User: The target is a putative protease inhibitor from Gammaproteobacteria, possibly a single domain of it, and the binder is an antibody Fv.

Target: MMSIPYADNLKASKFAFQSYAALVLARQQKAPLGALREIWEHRADAASGLPLLQLGVALKTMGDATRGEEAIVLALKTPRIVMSGYGWVITVVHCATTR

Starting design: VH: DVQLQESGPSLVKPSQTLSLTCSVTGDSITSGSWSWIRKFPGNRLEYMGYVDIEGDASYNPSLKSRISITRDTSKNQYYLDLNSVTTEDTATYYCANSSFSYWGQGTLVTVSA VL: DIVLTQSPATLSVTPGNSVSLSCRASQSVQVFLHWYQQKSHESPRLLIKYVDILVSGIPSRFSGSGSGTDFTLSINSVETEDFGMYFCQQQYGNPYTFGGGTKLEIK

The predicted pose of the binder on its target:
């Protein structure tokens, strides 16, 4: 597997953090749609589907079902760059967000 | 329903600034990012740039020295200014939302002496 | 810039036949590849997003495939309203770029 450049890892990490924070804030009704949509503009930075799924749920929660559904669809199409162990992380996060 | 409408002059002289307005109805321009695209004679499309939710702009590097994209949230409009035009800037100019699901009708701008 | 090369430049077809239009990217755009139709004197119309997701309201005779650098738009049983220009566009790199287009015309 060819390694990802350092700068690209930072963009992917930033997107993942922002998407997680977006989900947390949206569950509290504290994630403004403008902020969520700004994160969405950087969706090509996603290294896997999990951040996109989190962002999609956040968008839907705050009332943008169209972008939310698009993010979820994109999440299912996004190949993983780092594969090992990532699947169980997705399962754990999903359980936490649905509870 | 979201609608976009370009307006501005159809003829601009070389070395002048091309200035266009996009009027948006059916949605607030603060709810997303808004783009300018142009189509040259011969059917070549060029992405020019956008203004984001924060009001900050991002530009195609090929235009960076000459382009400005701004907005006025009170009028629900955003703008294109292209400086120092030449005949090579003759094109049909489109405004569009950033998902490109809504486009204006396009306005032909001719740059001629 | 990521260059998108579309082929053929012009494609003549008799209505009822099927066609495929090619788009090749100079580097991987992953799944961030979209297809547009533009008829004379009209604005571009989004047909397919993310390689193969048909936009609501677009006829099912349109489909997309590919990944990475090689993409195809297919039209099964071309109808007279399908004639016009077709463009691919990538939203992976900065700036976003369009292909040079394929003109679909009646044979």
């Amino acid at each position: 597997m060819m390694s990802i450049p350092y700068a690209d890892n930072l963009k992917a990490s930033k997107f993942a953090f922002q998407s997680y924070a977006a989900l947390v804030l949206a569950r509290q009704q504290k994630a403004p749609l403008g902020a969520l949509r700004e994160i969405w503009e950087h969706r090509a930075d996603a290294a896997s589907g999990l951040p996109l799924l989190q962002l999609g749920v956040a968008l839907k929660t705050m009332g943008d079902a169209t972008r939310g559904e698009e993010a979820i669809v994109l999440a299912l199409k996004t190949p993983r760059i780092v594969m090992s162990g990532y699947g169980w992380v997705i399962t754990v996060v999903h359980c936490a967000t649905t509870r | 329903d979201v609608q976009l409408q370009e307006s501005g002059p159809s003829l601009v002289k070389p070395s002048q600034t091309l200035s266009l307005t996009c009027s948006v109805t059916g949605d607030s321009i603060t709810s997303g990012s808004w783009s300018w695209i142009r189509k040259f004679p011969g059917n070549r499309l060029e992405y020019m740039g956008y203004v984001d939710i924060e009001g900050d702009a991002s530009y195609n590097p090929s235009l960076k020295s000459r382009i400005s994209i701004t907005r006025d949230t009170s009028k629900n409009q955003y703008y294109l200014d292209l400086n120092s035009v030449t005949t090579e800037d003759t094109a049909t100019y489109y405004c569009a939302n950033s998902s490109f699901s809504y486009w204006g009708q396009g306005t032909l701008v001719t740059v001629s002496a | 810039d990521i260059v998108l090369t579309q082929s053929p430049a012009t494609l003549s077809v008799t209505p009822g036949n099927s066609v495929s239009l090619s788009c090749r990217a100079s580097q991987s755009v992953q799944v961030f590849l979209h297809w547009y139709q533009q008829k004379s004197h009209e604005s571009p119309r989004l047909l397919i997003k993310y390689v193969d997701i048909l936009v609501s309201g677009i006829p099912s005779r349109f489909s997309g495939s590919g990944s990475g650098t090689d993409f195809t738009l297919s039209i099964n049983s071309v109808e007279t309203e399908d004639f016009g220009m077709y463009f691919c566009q990538q939203q992976y790199g900065n700036p976003y770029t369009f292909g040079g287009g394929t003109k679909l015309e009646i044979k």

How does the design sit?

Model: It lies against a helical surface. Every structure and binding effect described here is computed, not measured. Numbering is sequential along each chain rather than by an antibody scheme.

Heavy-chain Ile53 rests on target Gly34 and Arg37, while heavy-chain Asp52 sits near the like-charged target Glu38. Light-chain Phe32 covers target Arg43, Ala44 and Leu74, and light-chain Tyr50 and Gln91 hydrogen-bond to that arginine. Light-chain Lys49 and Asp52 form salt bridges with target Glu70 and Lys77, respectively.

User: The first step is heavy-chain Ser31Arg, in CDR-H1. What happens?

Model: The serine's backbone hydrogen-bonds to target Arg37. Predicted affinity is lower with the mutation. The variant cannot be placed reliably, so the cause is uncertain.

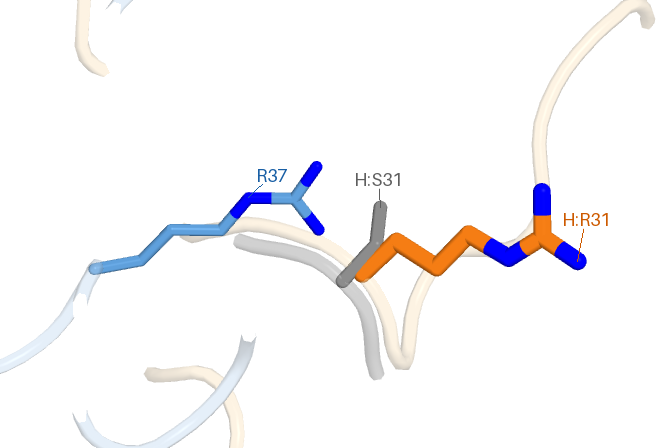
Heavy-chain Ser31Arg overlaid on the earlier design's pose near target Arg37, with the old side chain gray, the new one orange and target residues blue. In every panel, a dashed line is a polar contact in that particular model; the text goes by what most predictions agree on, which may be fewer bonds.

User: What about heavy-chain Ser33Arg/Ser101Asp?

Model: Ser33, in CDR-H1, only grazes target Glu41, and Ser101, in CDR-H3, has no stable contact. Predicted affinity is much higher, and this pair becomes the incumbent. Arg33 forms a salt bridge with target Glu38, lies against Glu41 and hydrogen-bonds to His42, while Asp101 makes no lasting contact. A long cation plausibly suits that acidic patch, though this step cannot separate the two mutations.

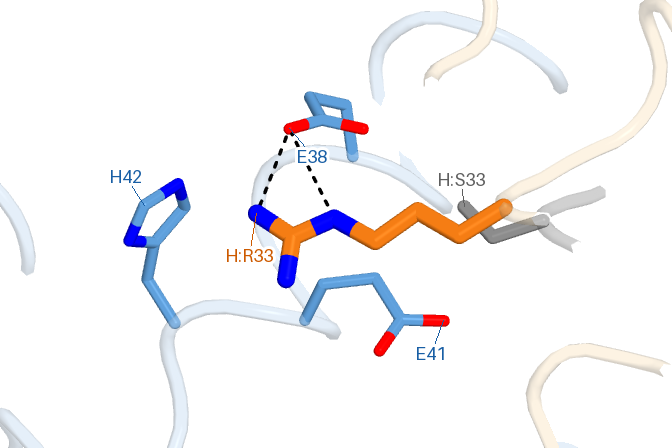
Heavy-chain Ser33Arg with target Glu38, Glu41 and His42.

User: And heavy-chain Ile53Lys, in CDR-H2?

Model: Ile53 now rests on target Gly34 and Glu38. The mutation lowers predicted affinity. Lysine adds a contact with target Ala35 but forms no salt bridge, so its charge may go uncompensated.

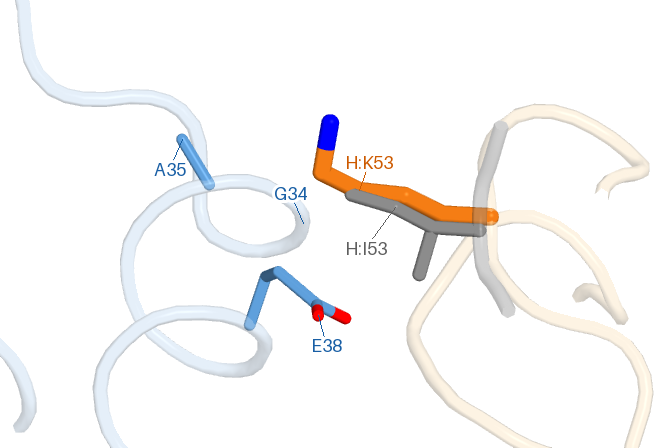
Heavy-chain Ile53Lys with target Gly34, Ala35 and Glu38.

User: What does light-chain Lys49Gln/Tyr50Arg do?

Model: Framework Lys49 pairs with target Glu70. Tyr50, in CDR-L2, hydrogen-bonds to target Arg43 and Glu70 and lies against Trp40, Leu74 and Lys77. Predicted affinity is far lower, and no dependable pose emerges. Arginine may be unwelcome between target Arg43 and Lys77, but either mutation could be responsible.

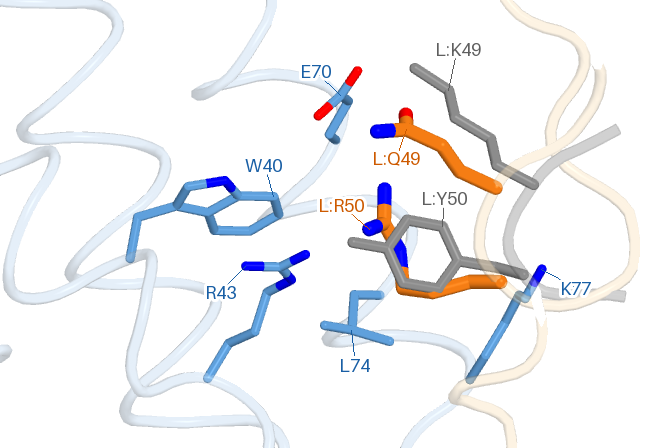
Light-chain Lys49Gln/Tyr50Arg with target Trp40, Arg43, Glu70, Leu74 and Lys77.

User: How does heavy-chain Ser98Arg fare, in CDR-H3?

Model: Ser98 hydrogen-bonds to both target Glu41 and Arg67. With arginine, predicted affinity is much lower. It gains a salt bridge to Glu41 but loses the Arg67 bond. A small hydroxyl probably serves these oppositely charged neighbours better than a bulky cation.

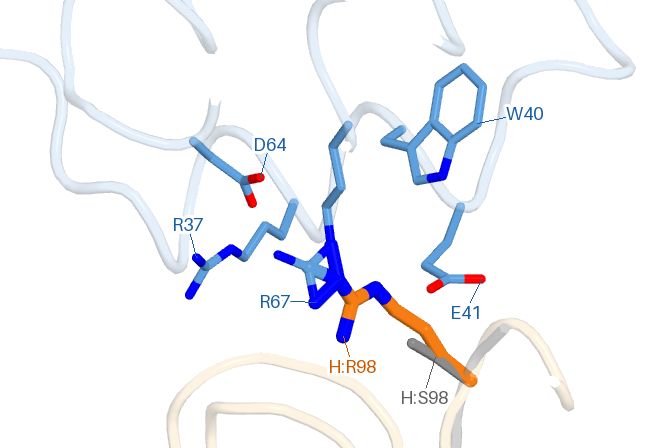
Heavy-chain Ser98Arg with target residues including Glu41 and Arg67.

User: Take heavy-chain Arg33Tyr/Ile53Val.

Model: Arg33 engages target Glu38, Glu41 and His42, and Ile53 touches Gly34 and Glu38. Predicted affinity comes out lower. Tyrosine lies against both glutamates without a salt bridge, valine keeps only Glu38, and light-chain Phe32 loses target Leu74. The missing charge is a likely contributor.

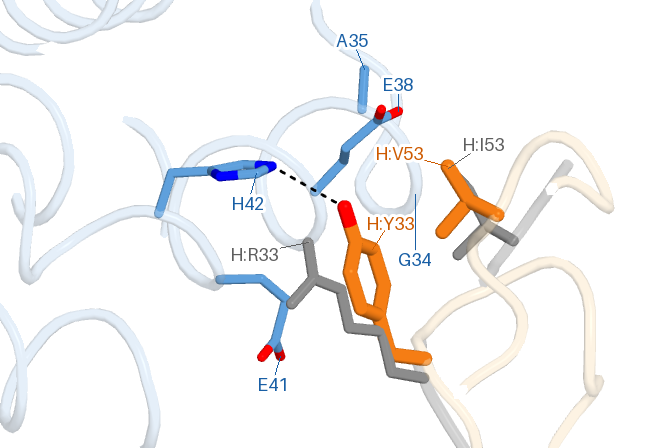
Heavy-chain Arg33Tyr/Ile53Val with target Gly34, Ala35, Glu38, Glu41 and His42.

User: What if heavy-chain Ser98Arg comes with light-chain Lys49Arg?

Model: These replace the serine linking target Glu41 and Arg67 and the lysine paired with Glu70. The pair has lower predicted affinity than the incumbent. Arg98 bridges to Glu41, while Arg49 touches Glu70 without a salt bridge. Heavy-chain Asp27 and Asp101 gain salt bridges to target Arg37 and Arg67, respectively, which may explain why the loss is milder than with Ser98Arg alone.

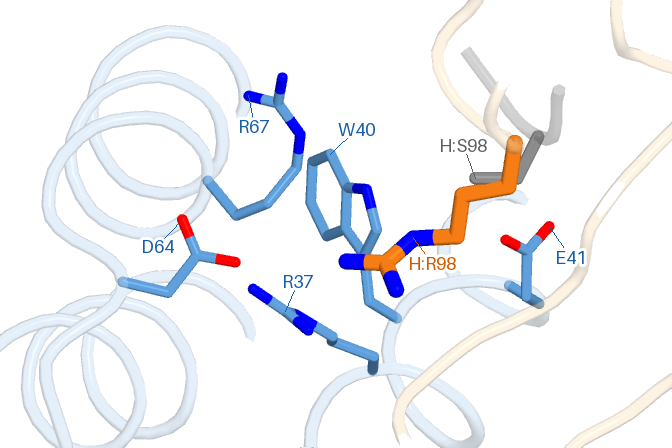
Heavy-chain Ser98Arg with target residues including Arg37, Glu41 and Arg67.

User: And heavy-chain Arg33Tyr by itself?

Model: It replaces the arginine paired with target Glu38. Predicted affinity is far lower. Tyrosine hydrogen-bonds to target Glu38 and His42 and touches Glu41, yet neutral contacts apparently cannot replace the charge. Heavy-chain Ile53Val seems to have softened this loss earlier, for reasons the contacts don't reveal.

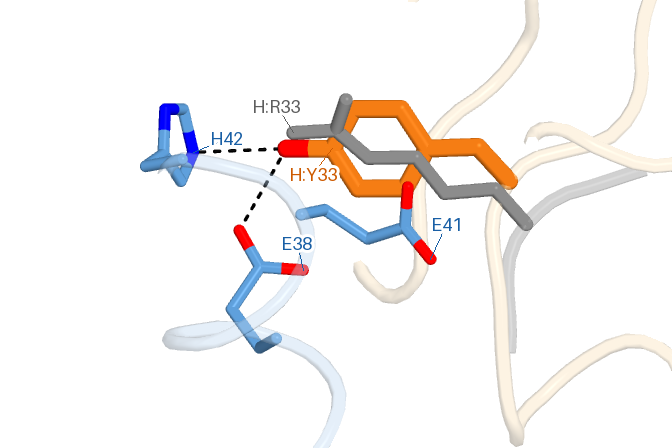
Heavy-chain Arg33Tyr with target Glu38, Glu41 and His42.

User: What about heavy-chain Ser98Asp with light-chain Tyr92Ser?

Model: Ser98 bonds to target Glu41 and Arg67, while Tyr92, in CDR-L3, just brushes Ala44. Together the mutations give lower predicted affinity. Asp98 pairs with Arg67 but sits close to Glu41, where repulsion may outweigh the gain. Ser92 still brushes Ala44, and its share of the loss is unknown.

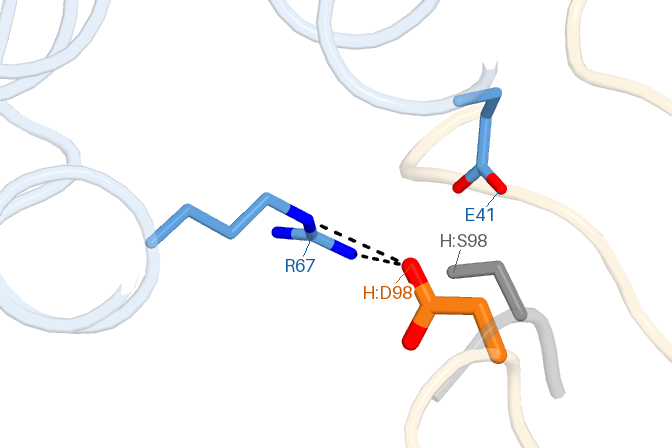
Heavy-chain Ser98Asp with target Glu41 and Arg67.

User: What does heavy-chain Arg33Glu do?

Model: It reverses the charge facing target Glu38, Glu41 and His42. Predicted affinity ends up much lower. There is no trustworthy pose, but repulsion from the two glutamates is a reasonable inference.

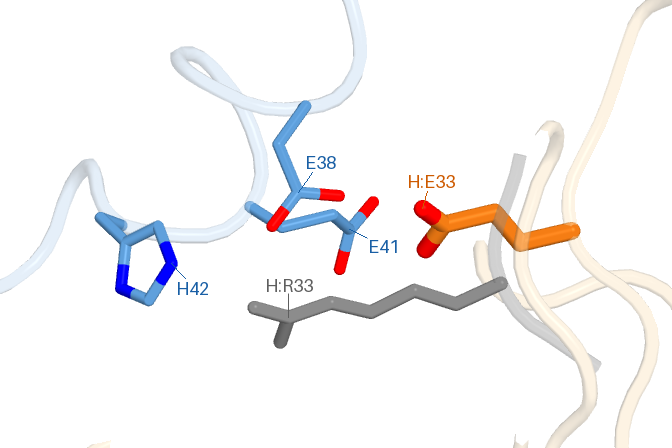
Heavy-chain Arg33Glu with target Glu38, Glu41 and His42.

User: And heavy-chain Ser98Gly?

Model: This removes the side chain between target Glu41 and Arg67. Predicted affinity is lower. Glycine hardly reaches Glu41, and although heavy-chain Ser99 picks up a hydrogen bond to Arg67, that seems not to replace Ser98's two-sided link.

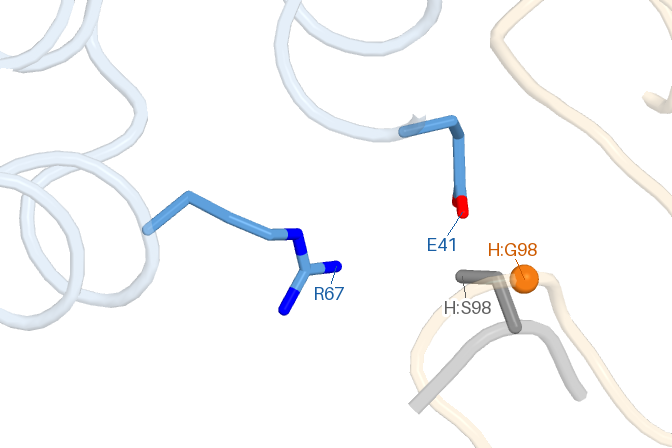
Heavy-chain Ser98Gly with target Glu41 and Arg67.

User: How about light-chain His34Arg, in CDR-L1?

Model: His34 has no consistent contact with the target. Predicted affinity is higher, so Arg34 joins the incumbent. It lies close to the like-charged target Arg43, which doesn't explain the gain. Attraction to nearby target Glu70 is one possibility.

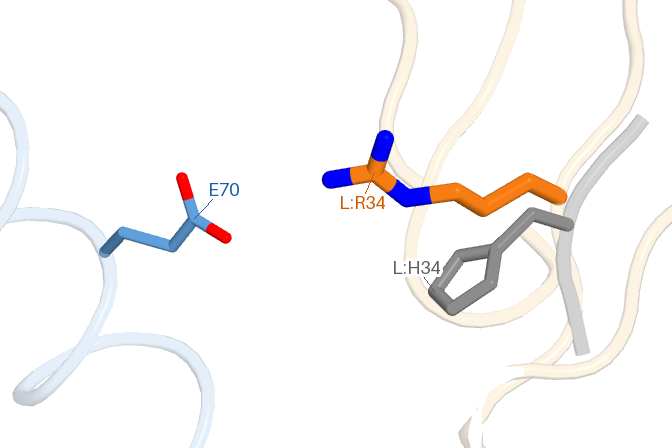
Light-chain His34Arg with target Glu70.

User: What happens with heavy-chain Ile53Gln and light-chain Phe32Ser?

Model: Ile53 rests on target Gly34, and Phe32, in CDR-L1, covers Arg43, Ala44 and Leu74. The combination has far lower predicted affinity and no reliable pose. Making both side chains polar probably costs hydrophobic packing, though their effects cannot be separated.

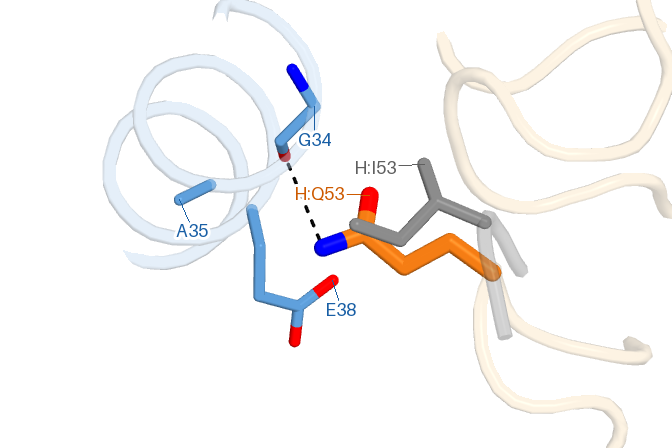
Heavy-chain Ile53Gln with target Gly34, Ala35 and Glu38.

User: And light-chain Tyr50Val?

Model: Tyr50 hydrogen-bonds to target Arg43 and Glu70 and lies against Leu74 and Lys77. Valine gives higher predicted affinity and is carried into the incumbent. It sits against target Glu70, Val73, Leu74 and Lys77, suggesting that compact nonpolar packing matters more here than the hydrogen bonds. Light-chain Lys49 loses its salt bridge, while heavy-chain Asp27 gains one with target Arg37, so a shift in fit may also help.

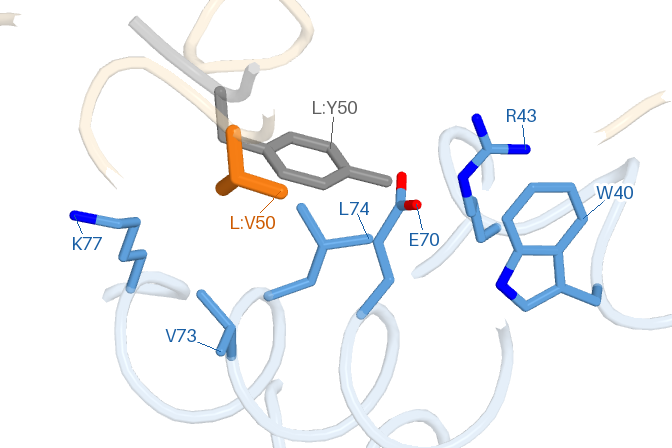
Light-chain Tyr50Val with target residues including Glu70, Val73, Leu74 and Lys77.

User: What about heavy-chain Ser31Ile with light-chain Arg34Phe?

Model: Ser31 now bonds to target Arg37 through its side chain as well as its backbone, and Arg34 forms a salt bridge with Glu70. Predicted affinity is much lower. Ile31 touches target Gly34 but keeps only the backbone bond, and Phe34 merely skims Arg43 and Glu70. Light-chain Val50 also loses target Val73. The lost polar contacts probably matter, in unknown proportions.

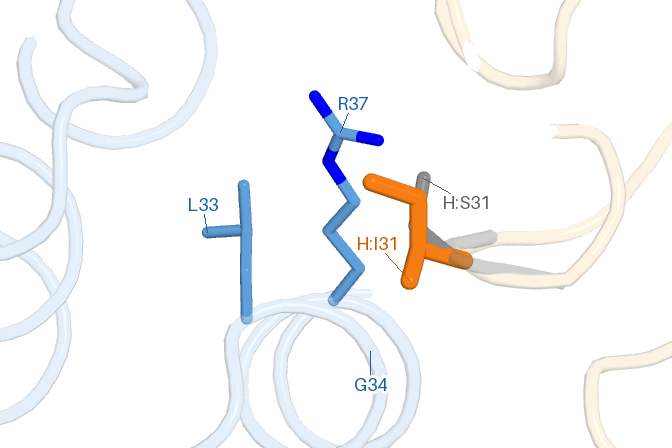
Heavy-chain Ser31Ile with target Leu33, Gly34 and Arg37.

User: And heavy-chain Arg33Asn with light-chain Ile53Val?

Model: Arg33 now pairs with both target Glu38 and Glu41, and light-chain Ile53, in CDR-L2, rests on Val73. The result is lower predicted affinity. Valine preserves its contact, whereas asparagine only touches Glu41, making the lost salt bridges the likelier cause.

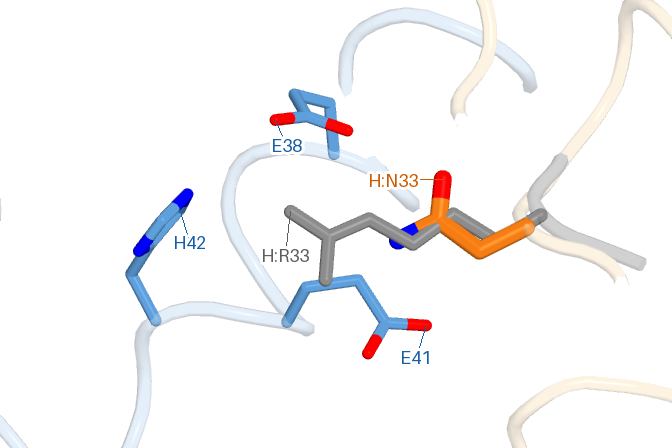
Heavy-chain Arg33Asn with target Glu38, Glu41 and His42.

User: What does heavy-chain Ser31Arg do on this incumbent?

Model: It replaces the serine hydrogen-bonded to target Arg37. Predicted affinity is essentially unchanged, and the incumbent stays. Arginine keeps the backbone bond while bringing its charge near Arg37. The same mutation was unfavorable in the starting design, so its cost appears to depend on the surrounding interface.

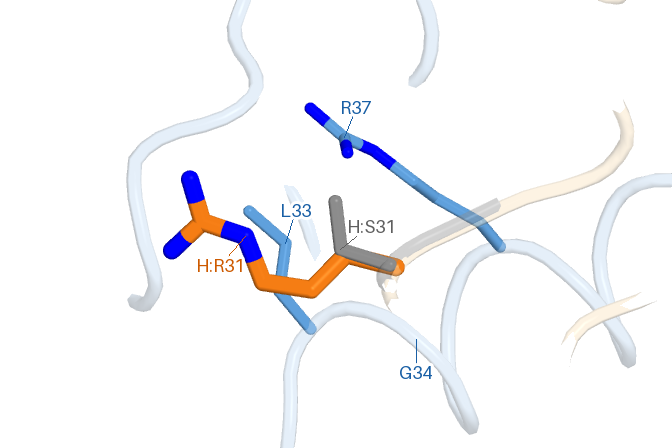
Heavy-chain Ser31Arg with target Leu33, Gly34 and Arg37.

User: Which design is best overall?

Model: The incumbent carrying heavy-chain Ser33Arg/Ser101Asp and light-chain His34Arg/Tyr50Val. Its predicted affinity is far higher than the starting design's, and its interface is confidently modelled.

Final design: VH: DVQLQESGPSLVKPSQTLSLTCSVTGDSITSGRWSWIRKFPGNRLEYMGYVDIEGDASYNPSLKSRISITRDTSKNQYYLDLNSVTTEDTATYYCANSSFDYWGQGTLVTVSA VL: DIVLTQSPATLSVTPGNSVSLSCRASQSVQVFLRWYQQKSHESPRLLIKVVDILVSGIPSRFSGSGSGTDFTLSINSVETEDFGMYFCQQQYGNPYTFGGGTKLEIK

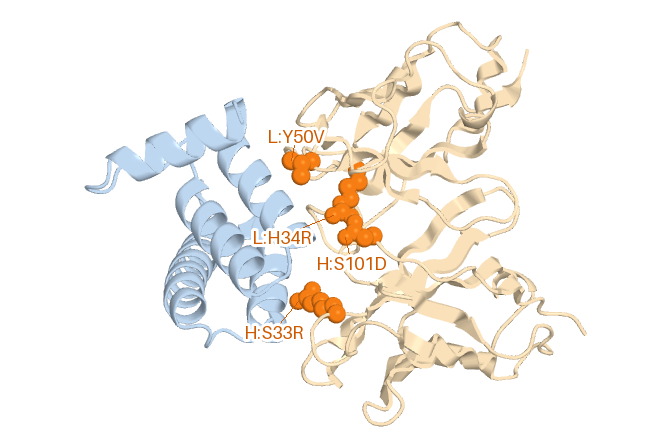
The whole final complex, with the target pale blue, the binder pale orange and side chains that differ from the start as orange spheres.

User: What does this target want from a binder?

Model: On the heavy chain, the predictions favor arginine at 33, facing target Glu38 and Glu41, and a small neutral hydroxyl at 98, between target Glu41 and Arg67. Ser31 and Asp27 engage target Arg37, and a nonpolar residue at 53 covers target Gly34. Asp101 is retained, but its own value is untested.

On the light chain, they favor arginine at 34, reaching target Glu70, and compact valine at 50, against target Val73 and Leu74. The modelled interface also keeps aromatic Phe32 over target Arg43, Ala44 and Leu74, and acidic Asp52 opposite target Lys77.

They argue against removing or reversing the charge at heavy-chain 33, placing a charge or glycine at heavy-chain 98, and putting lysine at heavy-chain 53. An added salt bridge is no guarantee of higher predicted affinity where the target's opposite charges sit side by side.